# Substitutions in a nanobody against UPF0201 protein Msed_1787

The target was UPF0201 protein Msed_1787 from Metallosphaera sedula.

Target sequence: MTRIVVTAEIRPSEDEDKVKVAVANFFSFKSSKVEEGKYRLFVAESDTLSSLSKFHRVLREERILDAARKYLRRGIEGDRLTFMIHKQAAYVGKITFVDSENESPLGPITYTVFHRDLEAVVDWLAPRTSRGRPLWDNPMPED

Starting nanobody, numbered sequentially along the chain: QVQLVESGGGMVQPGGSLRLSCAASGFIISDSFTSWVRRAPGKGPEWVSYILAGGNLTIYADSVKGRFTISRDNAKNTLYLQMNSLKPEDTALYYCARYEFSIYKPKIYWGQGTQVTVSS

Predicted structure:
């Protein structure tokens, strides 16, 4: 069963609506909430891989598939795929992977993807390439 | 030939003010994502403020919010940091930075830094 959770902190100096835009630029969520904690946390969720269609498209438009594949595959651990992107870059429509929370000012956007075949998900998002073009277009896996 | 040259640092008493300048060449600051970053003695880099290309978004670290103001003069291709109500914990080497976003971690162009020392 597909489940995707995308989170981003809303720090005191940030405009909540702009944090939501940064998340929405790459994730078509069906529901969201704000959780309390040390900082407020925007939590967006979906149960379909199609919610990542914008993410999928941007990876191809940026010609960054080889690098994206390397980073995504590093994020597979057990039953989930976890990765982080730079929040301010996301606001301006750029995907920039980061390794730790400190590498994105005011916290990153964090993705957690649950799926029965995470390798197929990575192959869909970031297939292997030759000269910057995918060797083949893998279809979106079933949810 | 991207260059960033900071100036305007110095010694100041607590409660004082300083204005830092960063003269940019080799790129247009109004088209760029630029920031101020500081490094206090014995600590790693701490971002202070960002200004987005076009200037529509300015963001500040929680510790400087309300005291510091980032701005720029596009005609002079210069970034500024107005620092008011300075505290001893603001003592640091202040860098101007230009960000170039890529797939994996931003590429960051740094200046050489300007020292700010706040003490009585």
């Amino acid at each position: 069963m597909t489940r995707i959770v995308v989170t981003a902190e809303i720090r005191p100096s940030e405009d909540e609506d702009k944090v939501k835009v940064a998340v929405a630029n790459f994730f078509s969520f069906k529901s969201s909430k704000v959780e309390e904690g040390k900082y407020r946390l925007f939590v967006a969720e979906s149960d379909t891989l199609s919610s990542l269609s914008k993410f999928h498209r941007v990876l191809r438009e940026e010609r960054i598939l080889d690098a994206a594949r390397k980073y995504l595959r590093r994020g597979i651990e057990g039953d989930r795929l976890t990765f982080m992107i730079h929040k301010q870059a996301a606001y301006v429509g750029k995907i920039t992977f980061v390794d730790s929370e400190n590498e994105s000012p005011l916290g990153p956007i964090t993705y957690t993807v649950f799926h029965r075949d995470l390798e197929a998900v990575v192959d869909w998002l970031a297939p292997r390439t030759s000269r910057g073009r995918p060797l083949w277009d893998n279809p979106m896996p079933e949810d | 030939q991207v260059q960033l040259v900071e100036s305007g640092g110095g010694m100041v008493q607590p409660g004082g003010s300083l204005r830092l300048s960063c003269a940019a060449s080799g790129f247009i600051i109004s088209d760029s994502f630029t920031s101020w970053v500081r490094r206090a003695p014995g600590k790693g880099p701490e971002w202070v403020s960002y200004i987005l290309a076009g200037g529509n978004l300015t963001i500040y670290a929680d510790s400087v919010k309300g005291r510091f103001t980032i701005s720029r003069d596009n005609a002079k291709n210069t970034l500024y940091l107005q620092m008011n109500s300075l505290k001893p914990e603001d003592t640091a080497l202040y860098y101007c930075a230009r960000y170039e976003f890529s797939i994996y971690k931003p590429k960051i162009y740094w200046g050489q830094g300007t020292q700010v020392t706040v003490s009585s």

All structures and binding effects described here were computed rather than measured.

## Trial 1: Ser102Arg+Ile103Val

Versus the starting design, Ser102Arg+Ile103Val was predicted to be a slightly stronger binder, and it became the working design. Both CDR3 positions kept their backbone hydrogen bonds, to target Thr96 and Phe97 respectively. The smaller Val103 still lay against target Ile64, Ala67 and Phe97 but no longer reached Ala68, while binder Phe101 gained contact with target Val92. Neither substitution could be credited alone.

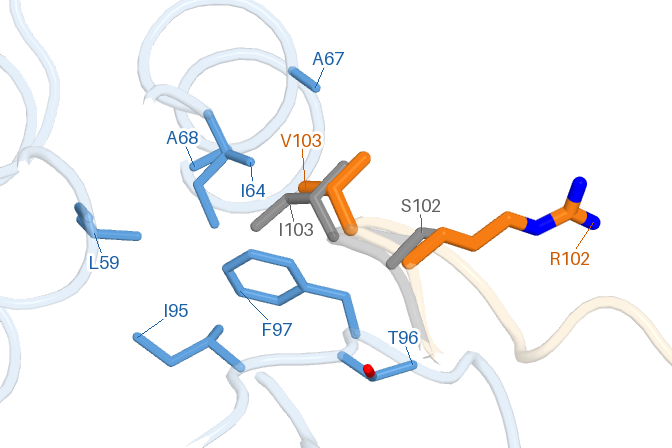
Ser102Arg+Ile103Val near target Ile64, Ala67, Thr96 and Phe97, with old side chains gray, new ones orange and target residues blue. Dashes in these pictures mark polar contacts in a single prediction; the discussion ignores those that don't recur across predictions.

## Trial 2: Tyr104Ile

As modelled, Tyr104Ile made the binder less sticky toward the target, and it was dropped. In CDR3, Tyr104 had contacted target Tyr71 and Phe97 and hydrogen-bonded to target Asp99. Isoleucine kept both aromatic neighbours and added target Ala67 but, lacking a hydroxyl, lost the bond. Binder Phe33, Leu52 and Phe101 also lost contacts, so the cost may have arisen partly elsewhere.

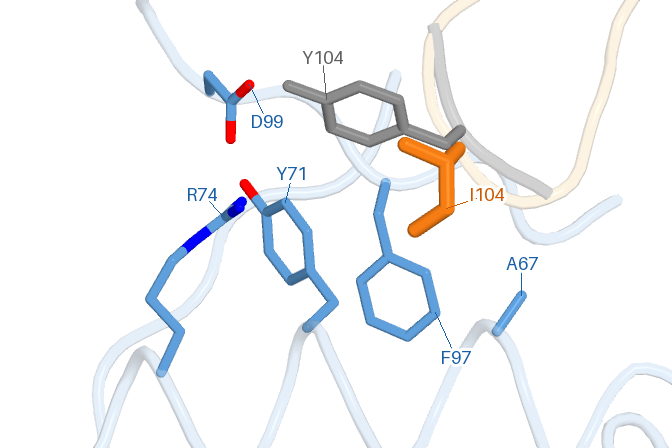
Tyr104Ile near target Ala67, Tyr71, Phe97 and Asp99.

## Trial 3: Gly54Lys+Tyr104Ile+Lys105Gly

Against the target, Gly54Lys+Tyr104Ile+Lys105Gly was predicted to perform worse than the working design, which was retained. Glycine at CDR3 position 105 preserved the backbone hydrogen bond with target Phe97 but removed lysine's salt bridges to target Asp99 and Glu103. With the Tyr104 hydroxyl also gone, this acidic patch lost its partners, a plausible cause. Position 54 in CDR2 made no stable contact before or after.

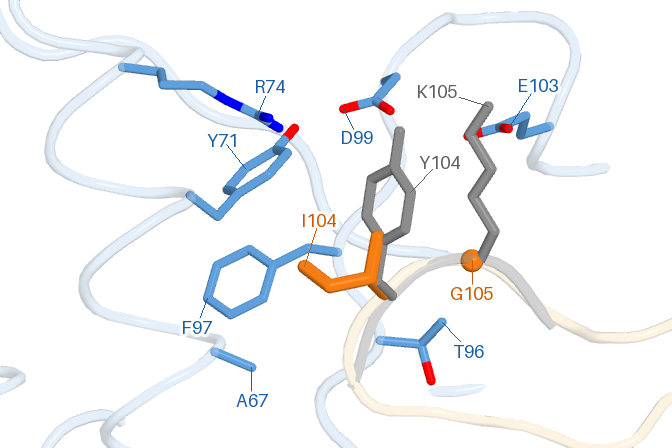
Tyr104Ile+Lys105Gly near target Tyr71, Phe97, Asp99 and Glu103.

## Trial 4: Phe101Leu

Taken alone, Phe101Leu was expected to bind less tightly than the working design, and it was set aside. The CDR3 phenylalanine had spanned target His86, Gln88, Ala89 and Val92, whereas the smaller leucine met only Ala89 and Lys94. Binder Phe33 picked up target Ala89 and Val92, apparently without compensating in this background.

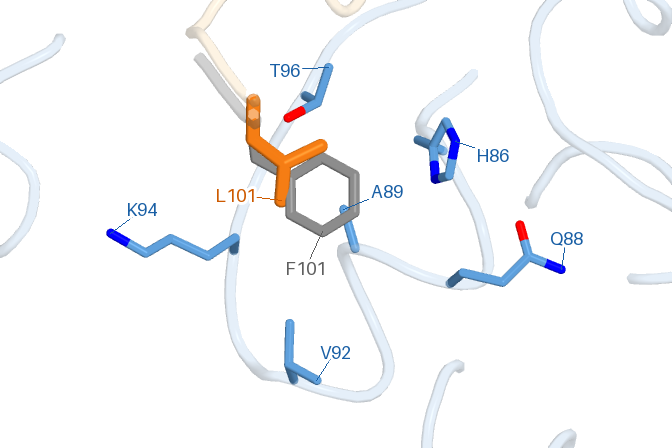
Phe101Leu among target His86, Gln88, Ala89, Val92 and Lys94.

## Trial 5: Leu52Ile+Lys105Gly+Pro106Val

In the computational screen, Leu52Ile+Lys105Gly+Pro106Val was predicted to weaken binding greatly and was discarded. The variant could not be placed reliably on the target, so its contacts were unknown. Previously, CDR2 Leu52 had rested on target Tyr91, and CDR3 Pro106 on target His86 and Thr96. Removing the lysine's charge and the proline's rigidity together may have loosened CDR3.

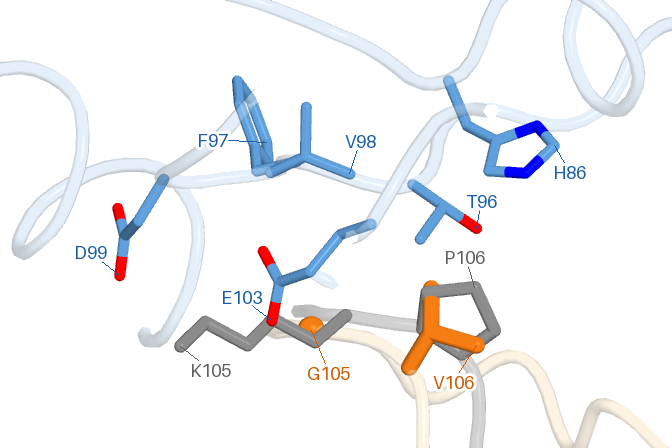
Lys105Gly+Pro106Val with target His86, Thr96, Asp99 and Glu103.

## Trial 6: Ser32Tyr+Gly54Lys+Phe101Leu

The predicted consequence of Ser32Tyr+Gly54Lys+Phe101Leu was stronger binding, and all three entered the working design. Leu101 again met target Ala89 and Lys94, while neither Tyr32 in CDR1 nor Lys54 touched the target consistently. Elsewhere, binder Phe33, Tyr50 and Ile59 gained contacts with target Val92, His86 and Gln88 respectively. Because Phe101Leu alone had been unfavorable, one or both companions may have helped indirectly, perhaps through loop shape.

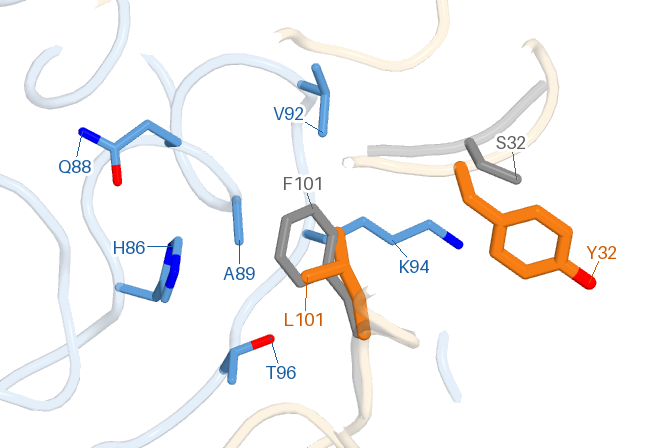
Ser32Tyr+Phe101Leu with target His86, Ala89, Val92 and Lys94.

## Trial 7: Ala53Pro+Lys105Gly

Versus the working design, Ala53Pro+Lys105Gly was computed to be a much weaker binder and was not kept. No dependable complex emerged. Binder Ala53 had made no stable target contact, but proline could have distorted CDR2, and Gly105 could not form salt bridges with target Asp99 and Glu103. The two effects were not separated.

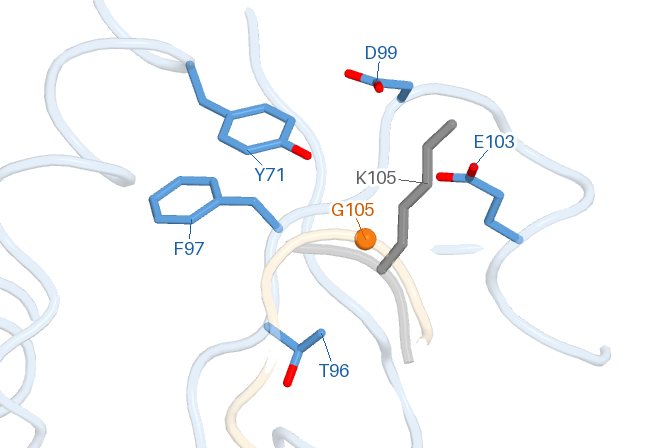
Lys105Gly with target Phe97, Asp99 and Glu103.

## Trial 8: Tyr104Ile

In the model, Tyr104Ile now left the binder about as sticky as before, and the working design kept tyrosine. Isoleucine again gave up the hydrogen bond to target Asp99 and gained target Ala67. This time binder Tyr50 and Asp62 formed hydrogen bonds to target His86 and Tyr39 respectively, possibly offsetting the loss.

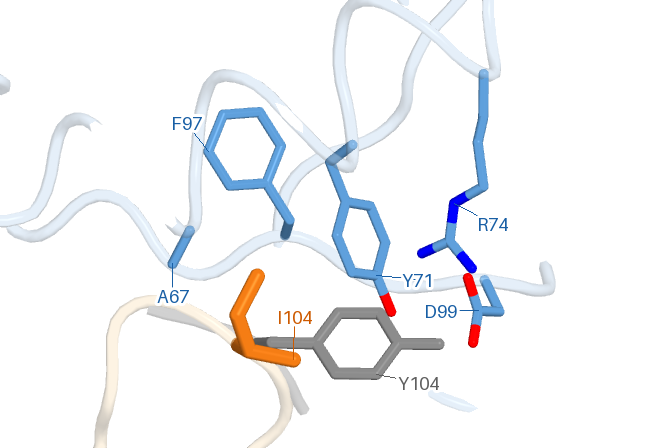
Tyr104Ile beside target Ala67, Tyr71, Phe97 and Asp99.

## Trial 9: Phe33His+Leu52Ile+Leu57Val

Against the target, Phe33His+Leu52Ile+Leu57Val was predicted to perform far worse than the working design and was dropped. Its placement was uncertain. Beforehand, CDR1 Phe33 had covered target Gln88 and Val92, while in CDR2 Leu52 had met target Tyr91 and Val92, and Leu57 target Lys18. A more polar ring and two beta-branched replacements may together have disrupted this hydrophobic face of the binder.

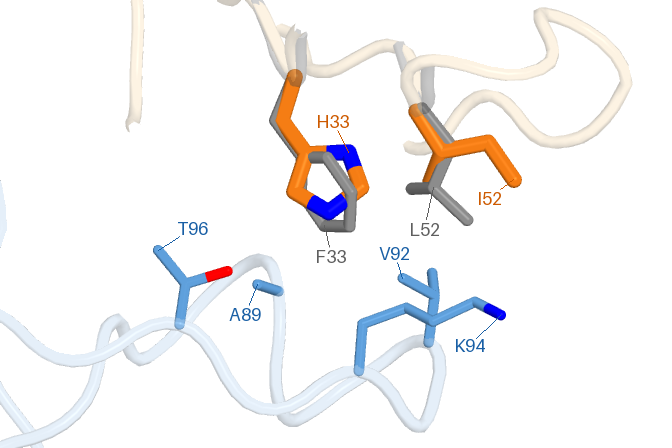
Phe33His+Leu52Ile near target Ala89, Val92, Lys94 and Thr96, with the old binder superimposed on the new pose.

## Trial 10: Leu52Ile+Tyr104Ile

Taken as a pair, Leu52Ile+Tyr104Ile was expected to bind less tightly than the working design, which stood. Position 52 exchanged target Tyr91 and Val92 for Gln88, position 104 lost target Phe97 and Asp99, and binder Lys105 lost its salt bridge to target Glu103. Since Tyr104Ile alone had been roughly neutral in this background, Ile52 or the combination was probably responsible.

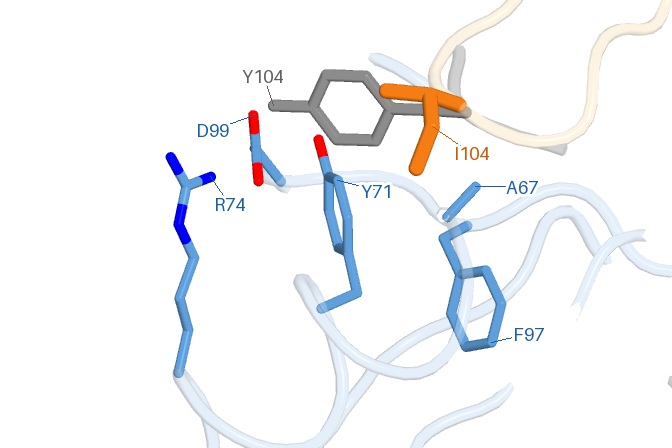
Tyr104Ile with target Ala67, Tyr71, Phe97 and Asp99.

## Trial 11: Tyr50Gln

In the screen, Tyr50Gln was predicted to strengthen binding and was carried forward. The CDR2 tyrosine had lain against target His86 and Gln88, whereas glutamine only grazed target Gln88 and Pro105. These contacts did not explain the gain, although a slimmer, flexible side chain may have relieved crowding.

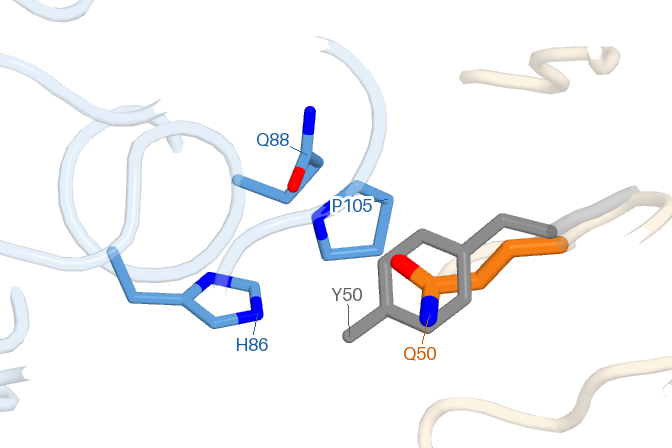
Tyr50Gln near target His86, Gln88 and Pro105.

## Trial 12: Leu52Gly+Ile59Asn+Val103Leu

The computed consequence of Leu52Gly+Ile59Asn+Val103Leu was greatly weakened binding, and the variant was discarded. No trustworthy binding arrangement was found. In CDR2, Leu52 had contacted target Gln88 and Tyr91, and Ile59 target Gln88 and Leu106. Glycine and asparagine would have removed hydrophobic surface there, while Leu103 might have fitted poorly among target Ile64, Ala67 and Phe97. No single cause was isolated.

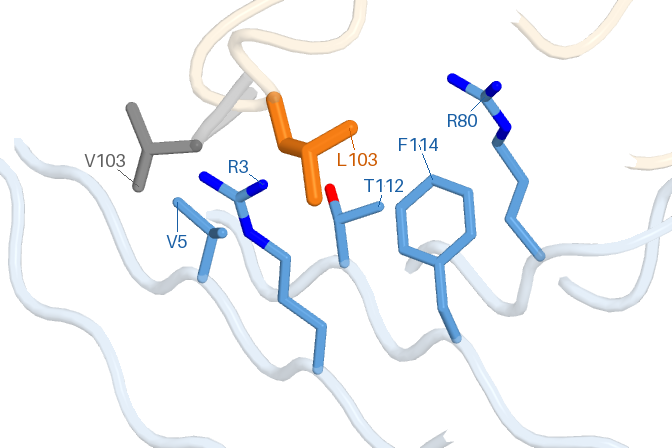
Val103Leu near target Arg3, Val5, Arg80 and Phe114, with the old binder superimposed on the new pose.

## Trial 13: Arg102Thr

Versus the working design, Arg102Thr was predicted to be about an equally good binder, and arginine stayed. The hydrogen bond to target Thr96 persisted. It used the binder's backbone, which probably explained why such different side chains were tolerated.

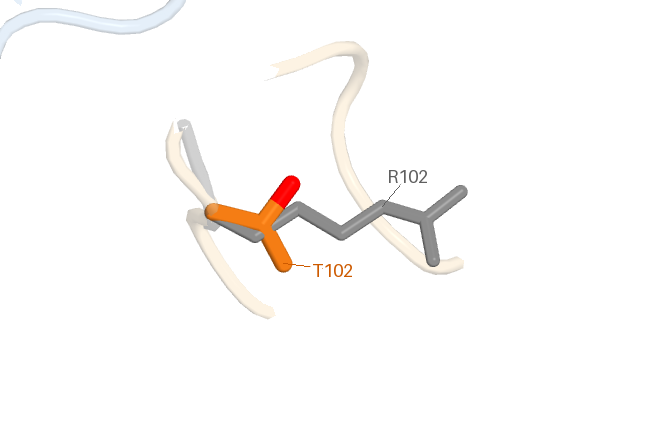
Arg102Thr, with no target residue close enough to be drawn.

## Trial 14: Leu52Ile

As modelled, Leu52Ile rendered the binder stickier toward the target, and it joined the working design. Isoleucine kept target Tyr91 and gave up Gln88, which did not itself explain the gain. In trial 10, alongside binder Tyr50 and Ile104, it had instead lost Tyr91, suggesting that its fit depended on the rest of the binder.

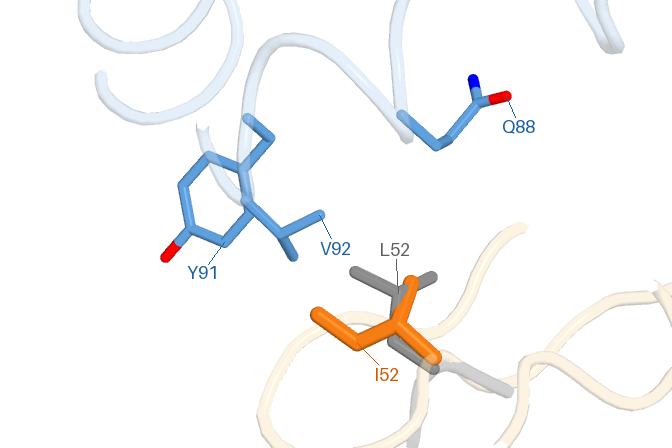
Leu52Ile beside target Gln88, Tyr91 and Val92.

## Trial 15: Leu57Ile

Against the target, the Leu57Ile form was predicted to perform worse than the working design and was not adopted. Position 57 kept target Tyr91 but traded Gln88 for Lys18. Binder Ile52 shifted from target Tyr91 to Gln88, and binder Asn56 lost its backbone hydrogen bond to target Lys18. Branching nearer the backbone may have displaced CDR2.

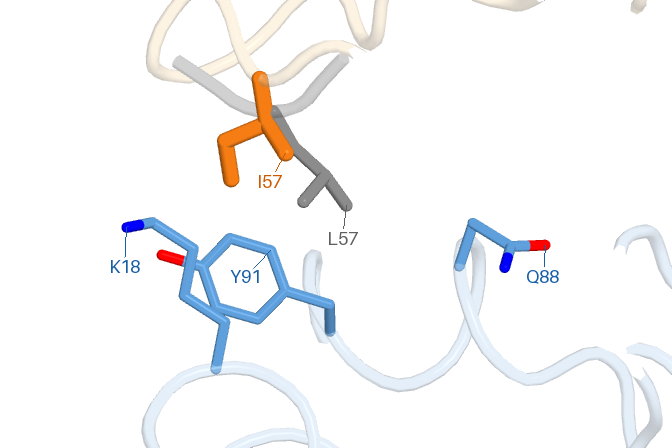
Leu57Ile near target Lys18, Gln88 and Tyr91.

## Trial 16: Leu57Ile+Arg102Glu

Taken together, Leu57Ile+Arg102Glu was expected to bind less tightly than the working design, which remained unchanged. Binder Ile52 and Asn56 lost the same contacts as in trial 15, and binder Tyr104 lost target Phe97. Glu102 kept the backbone bond to target Thr96 despite the charge reversal. Leu57Ile could have accounted for the result, leaving glutamate's contribution uncertain.

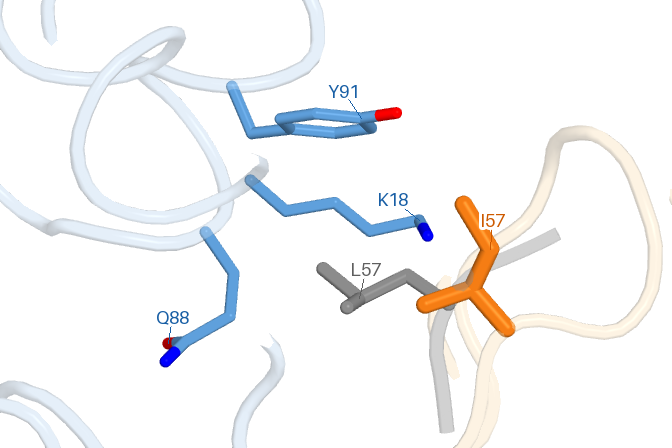
Leu57Ile with target Lys18, Gln88 and Tyr91.

## The final design and the target's preferences

The best design came from trial 14 and carried Ser32Tyr+Tyr50Gln+Leu52Ile+Gly54Lys+Phe101Leu+Ser102Arg+Ile103Val. It was predicted to bind far better than the starting design, through a confidently modelled interface.

Final sequence: QVQLVESGGGMVQPGGSLRLSCAASGFIISDYFTSWVRRAPGKGPEWVSQIIAKGNLTIYADSVKGRFTISRDNAKNTLYLQMNSLKPEDTALYYCARYELRVYKPKIYWGQGTQVTVSS

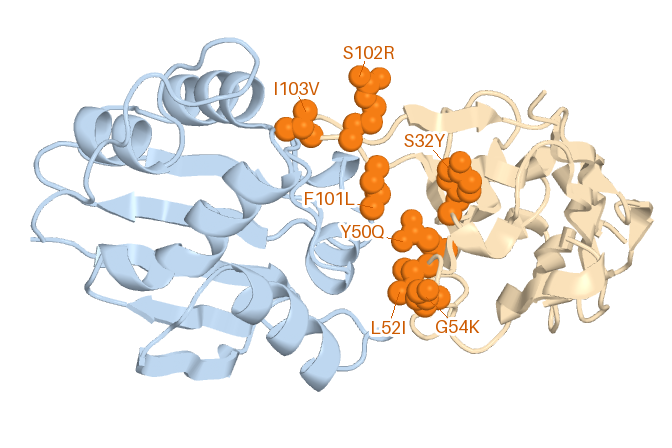
The final complex, with the target pale blue, the binder pale orange and side chains that differ from the start as orange spheres.

The predictions favored a CDR3 whose backbone bonded to target Thr96 and Phe97. Along it, they favored a compact hydrophobic Val103 against target Ile64 and Ala67, a positive Lys105 against target Asp99 and Glu103, and Pro106 against target His86. Binder Tyr104 combined aromatic packing with a hydrogen bond, and isoleucine at best matched it. Position 102 was tolerant, whereas Leu101 was favored only when introduced with Tyr32 and Lys54.

Around target Gln88, Tyr91 and Val92, the predictions favored hydrophobic binder side chains at 33, 52, 57 and 59, with glutamine rather than tyrosine at 50. Shape mattered, since leucine was preferred at 57 and isoleucine helped at 52 only in the design containing Gln50. Framework Trp47 against target Pro105 and Leu106, and the salt bridge from binder Asp62 to target Arg11, also supported the interface but were never varied. The predictions argued against Lys105Gly and against stripping hydrophobic surface from CDR1 and CDR2, although both cautions rested on combined substitutions.